Side-chain changes in a minibinder against a Bacillota TetR-type regulator

Target sequence: MIWWSGHVWKTAKKALRDKKTYDTWQEGFAQIFEAVLENKPFIMNVYHSVRREKIESFLYKLTYQLIADVVEEKCSRDHLPETDKQFIADFYKYGFVGIMLDWIDRGMKEDYQKIVDLLAVTLHGNIANSIRNFEQVKEKM

Starting binder sequence: SNGGNSPDDQARRKRLKELLVQLKKMRPMFIRKAKETIDAIKKTKDKKEKKRLKKILRIYVDFADVAGVMIADIKIELKRLDQ

Modelled complex:
Amino acid sequence: MIWWSGHVWKTAKKALRDKKTYDTWQEGFAQIFEAVLENKPFIMNVYHSVRREKIESFLYKLTYQLIADVVEEKCSRDHLPETDKQFIADFYKYGFVGIMLDWIDRGMKEDYQKIVDLLAVTLHGNIANSIRNFEQVKEKM
Amino acid sequence: SNGGNSPDDQARRKRLKELLVQLKKMRPMFIRKAKETIDAIKKTKDKKEKKRLKKILRIYVDFADVAGVMIADIKIELKRLDQ
């Protein structure tokens, strides 16, 4: 029986429904968690192989893009250099991926929606504040 | 070398063959879903929906790539065990 074909289809269907109700980065992270969980045997086989770095690279790539999009949306001006925006996104990316990798390492048993909610609480206002701090440094120069 | 015929090696060979069959079915499925997502992106005018679909596309592409790497690794290991 091809169990993973049903999981991939469910992942695509669920991702399509998310456009109705939720804001951008929380939906994006929930999509990543959901895709990983719905393909758990595949992910766990890779995670426990010499190819674990493929899971890490996948998570870093998608997470970086989600945070970079948030940074871009929250920039009030185009005066921040791309390197500053990249630094902010890189900084937050490591925290997010660390939490996701810990979840995978524990066998994906914890409700990932609670993890997304805790990330939202932890980061409340912090990305915007990081941007303002960089802008204030640039204004004084 | 002489470990290739042990009961543990026979069990490992069986598990790897089963996994290989599964991965060979999964990789084309991930590729097909990526192609369907590309088509959906082309039809979508909504910027937010297009961005969401691009994330889904990256997931399928990455899963297909990882499945390909795993298939190659398993083929090499099965060759070793068949010695």

The target is a Bacillota transcriptional regulator containing a Firmicutes-type TetR C-terminal domain, and the binder is an 83-residue minibinder. The site is mostly helical. It offers a nonpolar surface made of target A35, F42, I43, V46, F58 and L62, alongside polar N39, N45 and S49 and positively charged R51, K54 and K61. In the starting design, binder helix 2 lies across this surface, while helix 1 meets target F42, N45 and the target's N-terminal segment. Every structure and outcome described here is computed, and nothing has been measured.

Each mutant is made from the current lead and compared with it, beginning with the starting design. Changes always refer to binder positions.

With V66->D, in helix 2, the design is expected to be a much weaker binder. The valine sits against target F42, V46 and K54, whereas the mutant cannot be placed on the target with confidence. Although aspartate could in principle pair with the lysine, the cost of putting a charge against two nonpolar side chains probably dominates. The starting design remains the lead.

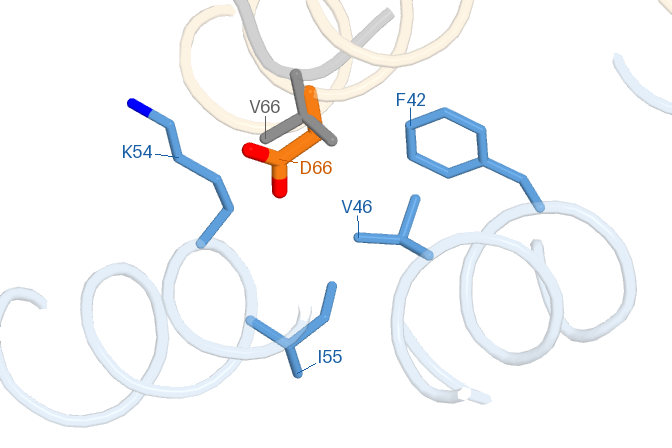
V66->D laid onto the earlier design's pose, with the old side chain in gray, the new one in orange, and target F42, V46, K54 and I55 in blue. In every panel, a dashed line is a polar contact in that particular model; a bond that most other predictions lack is treated as absent in the text.

At the same position, V66->M is computed to be unfavorable. The valine's contacts with target F42, V46 and K54 give way to a complex too uncertain to interpret. Methionine is also nonpolar, so hydrophobicity alone seems insufficient here, and its long, flexible chain may fit less well than a compact, branched one. Valine stays.

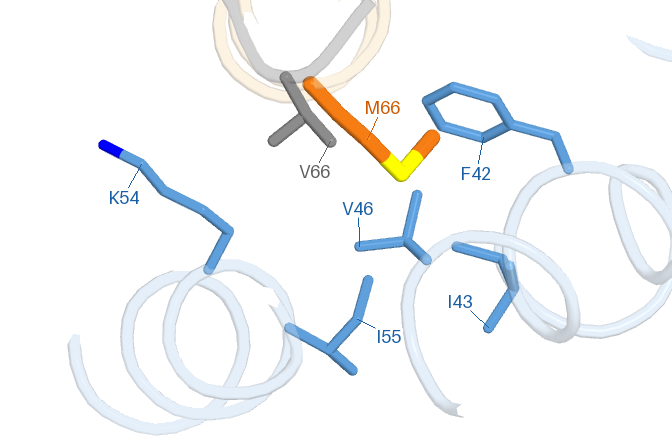
V66->M laid onto the earlier design's pose, with target F42, I43, V46, K54 and I55.

The modelled interface improves with I56->L, in helix 2. Isoleucine rests against target A15, while leucine only grazes target Q31, so the contacts do not explain the gain. Leucine generally suits a helix better than its beta-branched isomer does, which may contribute. This mutant becomes the current lead.

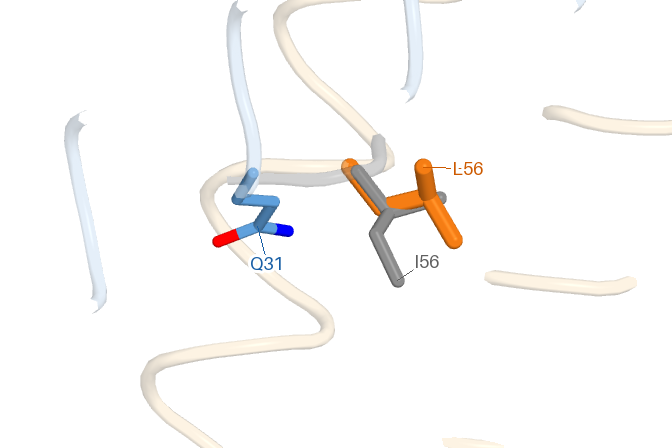
I56->L beside target Q31, with the old binder laid onto the new pose.

R27->W, in helix 1, underperforms the current lead in silico. The arginine has no lasting contact with the target, and the tryptophan reaches target W3. This added aromatic contact apparently fails to make up for placing a large nonpolar ring where a charged, readily solvated side chain was. The change is dropped.

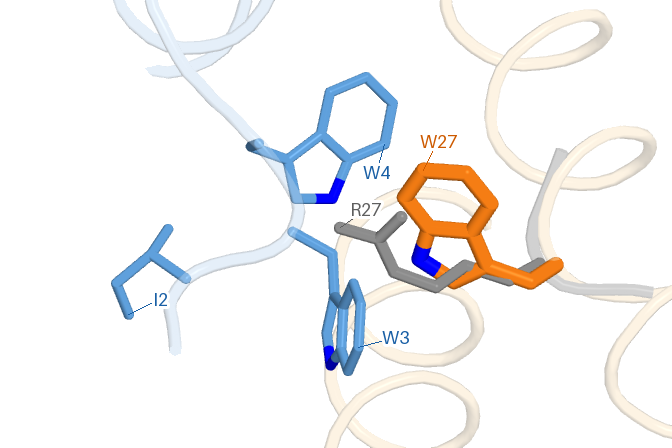
R27->W with target I2, W3 and W4.

K54->L, in helix 2, leaves the modelled interaction about as strong as before. In the current lead, binder K54 forms a salt bridge with target D18, but the leucine finds no consistent partner. The binder shifts, and its K55 comes to lie against target L66. Either the salt bridge is worth little or the new contact offsets its loss. The lead keeps its lysine.

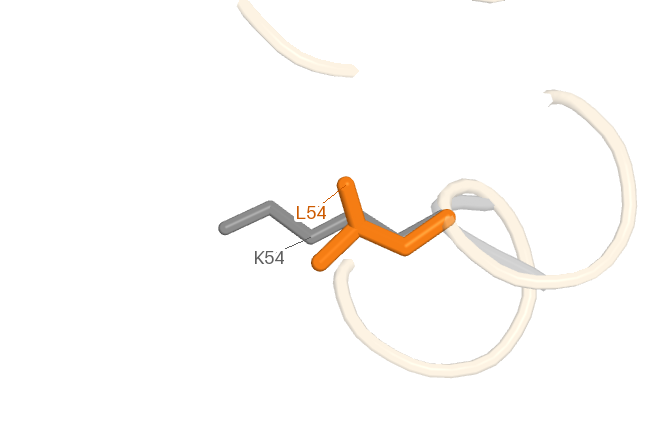
K54->L with the old binder laid onto the new pose and no target residue near enough to draw.

The charge reversal R27->E is computed to be neutral. Neither side chain engages the target consistently, although binder K55 again picks up a contact with target L66. The sign of the charge at position 27 seems to matter little, and the lead is unchanged.

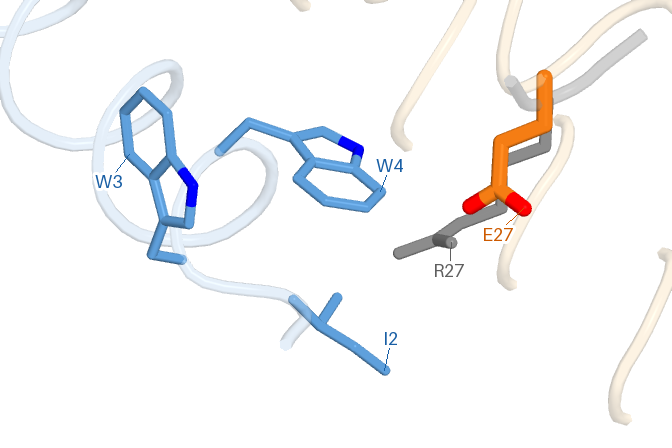
R27->E with target I2, W3 and W4.

On making A67->L in helix 2, the modelled interface deteriorates sharply. The alanine's methyl group lies against target F42, and with leucine there is no dependable binding geometry. The likely reason is crowding: the helix passes so close to the aromatic ring that a larger side chain would push the two surfaces apart. Alanine is retained.

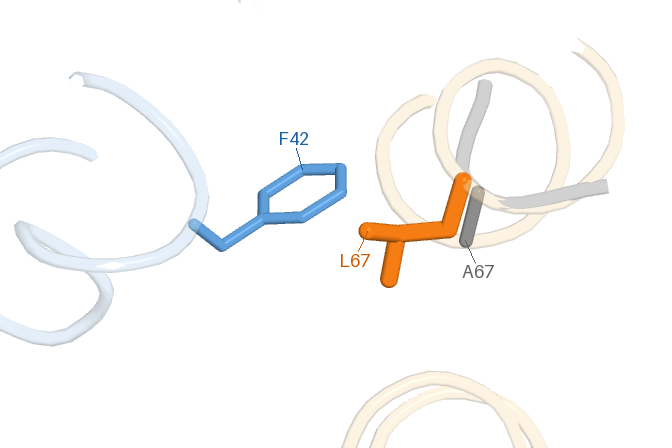
A67->L laid onto the earlier design's pose, next to target F42.

Q22->S, in helix 1, performs on a par with the current lead in silico. The glutamine only brushes target N45, and the shorter serine makes no regular contact. Such a marginal touch appears to cost little when lost. The change is not carried forward.

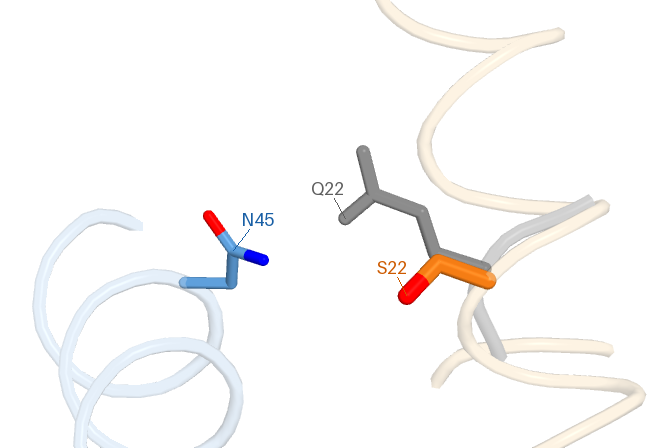
Q22->S with target N45.

Predicted binding is essentially unchanged by R58->K, in helix 2. The arginine touches target L16 and L62 and brings its positive charge close to that of target K61. With lysine, the binder shifts and keeps only the contact with target L62. Lost packing and eased repulsion may cancel out. The lead keeps its arginine.

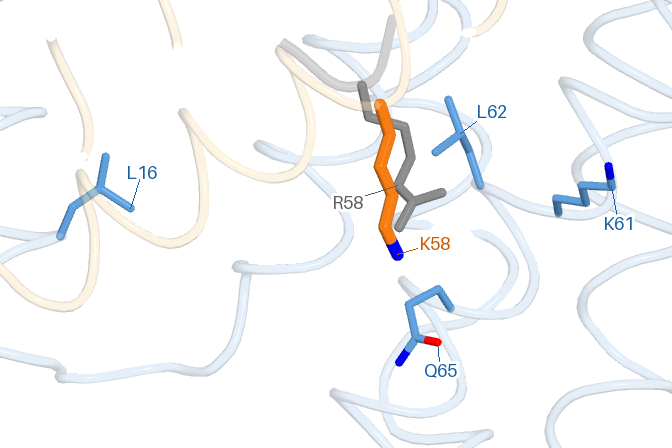
R58->K with target L16, K61, L62 and Q65.

The modelled interaction gets weaker with V69->E, in helix 2. Valine leans on target R51, whereas glutamate turns to target K54 and forms a salt bridge. An exposed ion pair competes with water, and here it may be worth less than nonpolar contact along the arginine's side chain. The mutant is set aside.

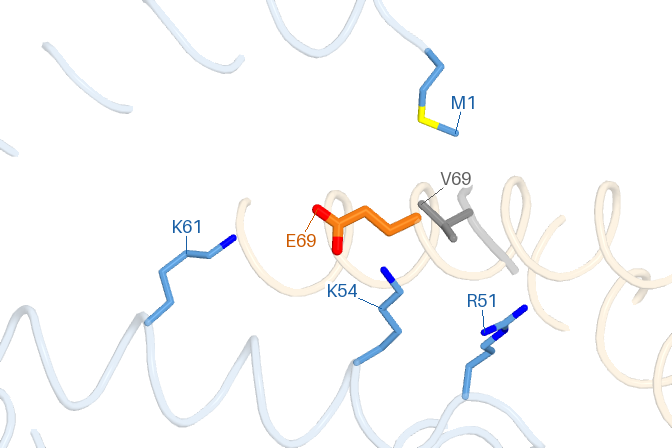
V69->E with target M1, R51, K54 and K61.

The R27->I mutant is expected to be a weaker binder than the current lead. Isoleucine touches target W4, where arginine has no regular partner, and binder R58 no longer sits close to the like charge of target K61. Both look helpful, so the contacts do not account for the result. As with tryptophan, a nonpolar residue fares worse here than a charged one, and arginine stays.

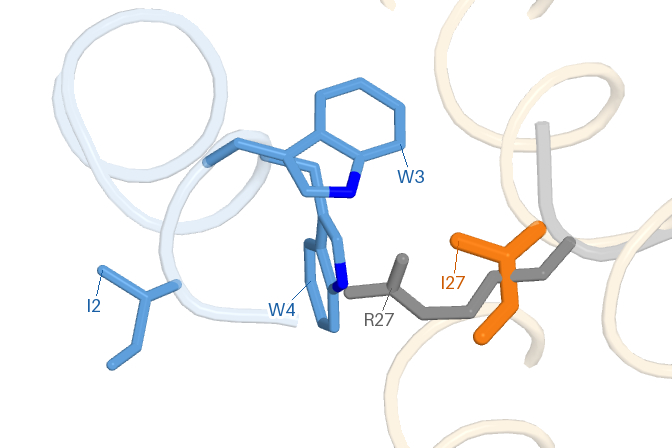
R27->I with target I2, W3 and W4.

F30->T, in helix 1, is computed to be highly unfavorable. In the current lead, the phenylalanine ring lies against target N39 and F42. The threonine mutant has no reliable placement, plausibly because its short, partly polar side chain cannot span the gap from helix 1 to the target's aromatic ring. Phenylalanine is kept.

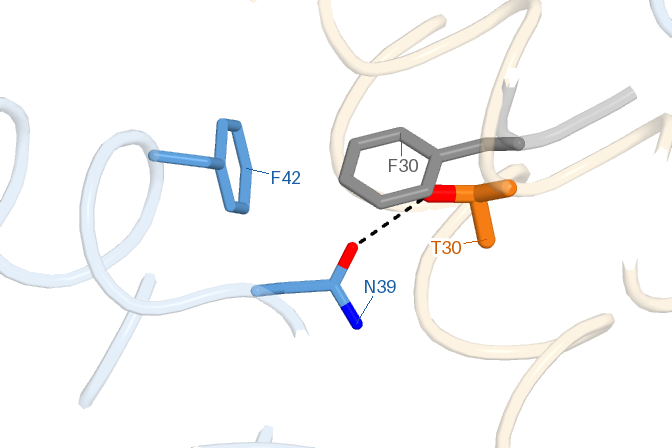
F30->T with target N39 and F42.

I59->S, in helix 2, underperforms in silico by a wide margin. Isoleucine nestles among target A35, F58 and L62, all nonpolar, and with serine the arrangement of the complex becomes uncertain. Serine would probably leave a cavity and put a hydroxyl where it has no good hydrogen-bond partner. The current lead stands.

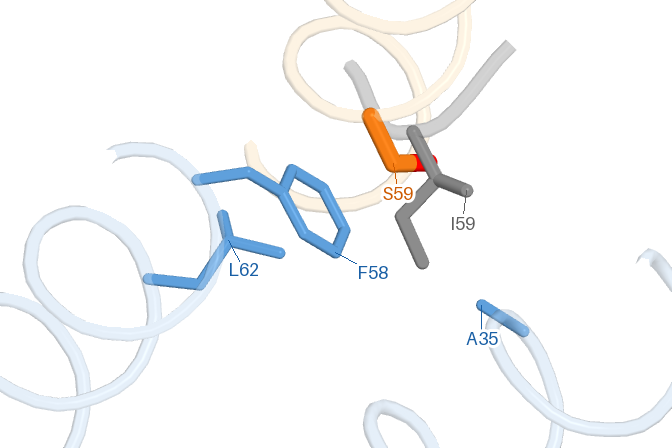
I59->S with target A35, F58 and L62.

With R27->M, the modelled interface deteriorates. Neither arginine nor methionine holds a contact with the target, so the interface offers no direct explanation. Tryptophan, isoleucine and methionine all lose ground at this position while glutamate does not, which suggests that it is best treated as solvent-facing surface. The change is discarded.

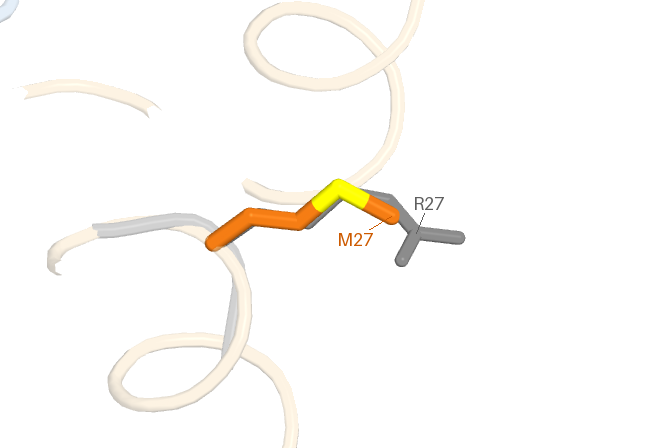
R27->M with the old binder laid onto the new pose and no target residue within drawing range.

L23->W, in helix 1, makes the modelled interaction weaker. Leucine contacts target F42, and tryptophan reaches both F42 and V46. However, the binder shifts: its L19 leaves target N45, its A67 leaves target F42, and its M70 leaves target S49. The bulky ring seems to act as a wedge, gaining contact at its neighbors' expense. Leucine remains.

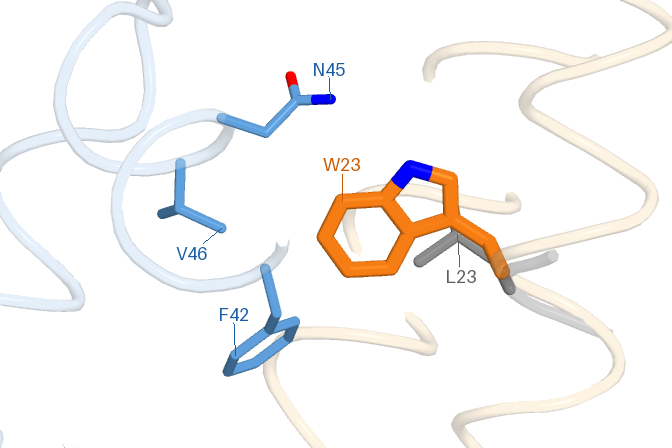
L23->W with target F42, N45 and V46, the old binder laid onto the new pose.

M26->N, also in helix 1, is expected to give a much stronger binder. Both side chains touch target F42, so the residue's own contacts do not explain the gain. The binder does settle differently on the target, and one possibility is that the shorter asparagine lets the surrounding side chains seat better around that ring. This mutant, which also carries I56->L, becomes the current lead.

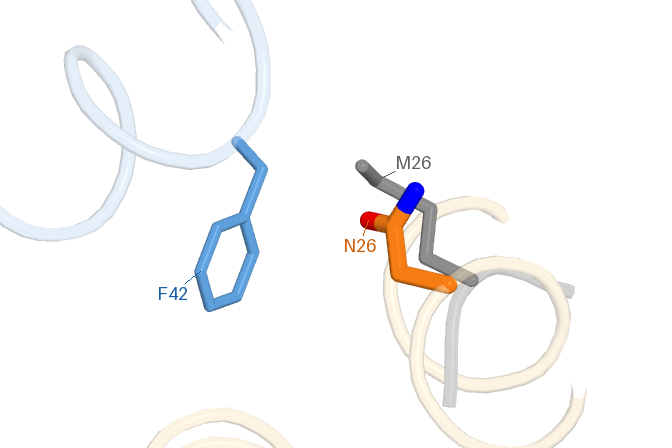
M26->N with target F42.

The modelled interaction gets far weaker with F63->R, in helix 2. The phenylalanine occupies the middle of the site, surrounded by target A35, N39, F42, I43 and F58. The arginine mutant yields no trustworthy complex, presumably because it replaces a well-fitted ring with a charge in a largely nonpolar pocket. The lead is unchanged.

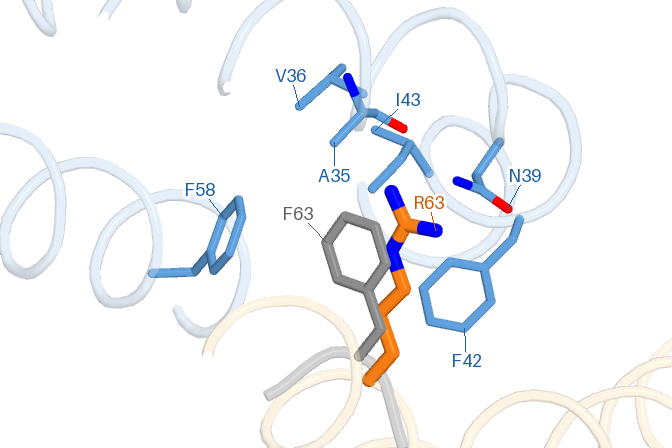
F63->R laid onto the earlier design's pose, with target A35, V36, N39, F42, I43 and F58.

V66->Q is computed to be strongly unfavorable. In the current lead, valine still meets target F42, V46 and K54, while with glutamine the binder's position is poorly defined. Taken with the aspartate result, this suggests that the spot rejects polar groups even when they carry no charge. Glutamine is not adopted.

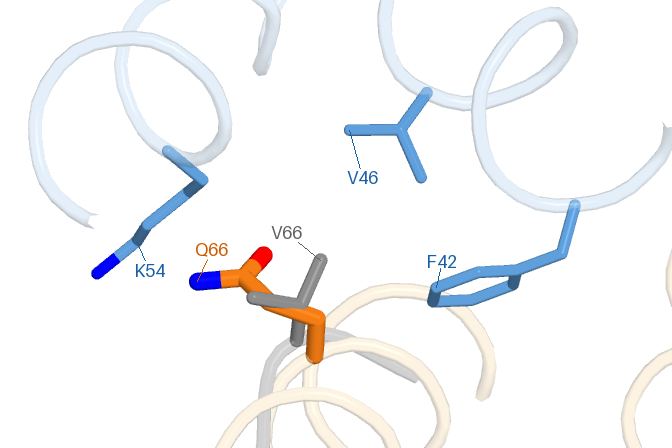
V66->Q laid onto the earlier design's pose, with target F42, V46 and K54.

V66->I outperforms the current lead in silico. Isoleucine touches the same target residues as valine: F42, V46 and K54. It keeps the nonpolar, beta-branched shape and adds one carbon, so it probably fills the same space more completely. That reading also fits the losses with polar aspartate and glutamine and with unbranched methionine. The change is kept.

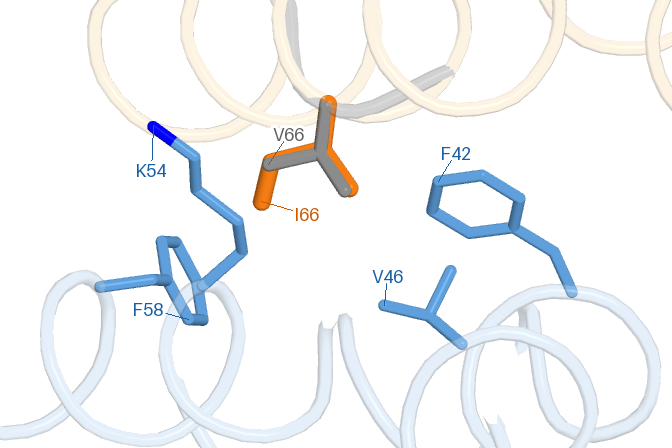
V66->I with target F42, V46, K54 and F58, the old binder laid onto the new pose.

The best design of the series carries M26->N + I56->L + V66->I. It is expected to be a much stronger binder than the starting design, and its interface is predicted with confidence.

Final binder sequence: SNGGNSPDDQARRKRLKELLVQLKKNRPMFIRKAKETIDAIKKTKDKKEKKRLKKLLRIYVDFADIAGVMIADIKIELKRLDQ

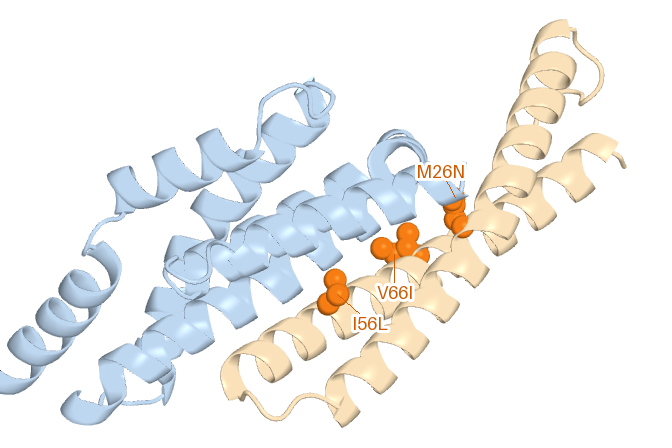
The whole final complex, with the target in pale blue, the binder in pale orange, and the changed binder side chains N26, L56 and I66 as orange spheres.

Against this target, the predictions favor a closely fitted nonpolar core around target F42 and F58. Binder helix 2 supplies most of it, with an aromatic ring at F63, a sizeable aliphatic side chain at I59, a nonpolar, beta-branched one at 66, preferably isoleucine, and a small one at A67. Helix 1 closes around target F42 with the aromatic F30 and the medium-sized L23. Asparagine is strongly preferred to methionine at binder position 26, and leucine is preferred to isoleucine at 56, although the contacts explain neither preference.

Around that core, the final model pairs binder D62 with target K61, binder D73 with target R51, and binder K48 with target E27. It also shows hydrogen bonds from binder Q22 to target N45 and, through the backbone, between binder R52 and target Q31, while binder M70 lies over target V46, S49 and R51. No mutant isolates the value of these interactions. Binder positions 22, 54 and 58 each tolerate the one substitution tried on an earlier lead, and position 27 does best with a charged residue of either sign.

The predictions disfavor polar or charged replacements at binder positions 30, 59, 63 and 66, added bulk at 23 and 67, and nonpolar residues at 27. They also disfavor exchanging the valine at binder position 69 for glutamate, despite the salt bridge it brings. On this surface they reward the fit of the existing core more than the addition of new contacts.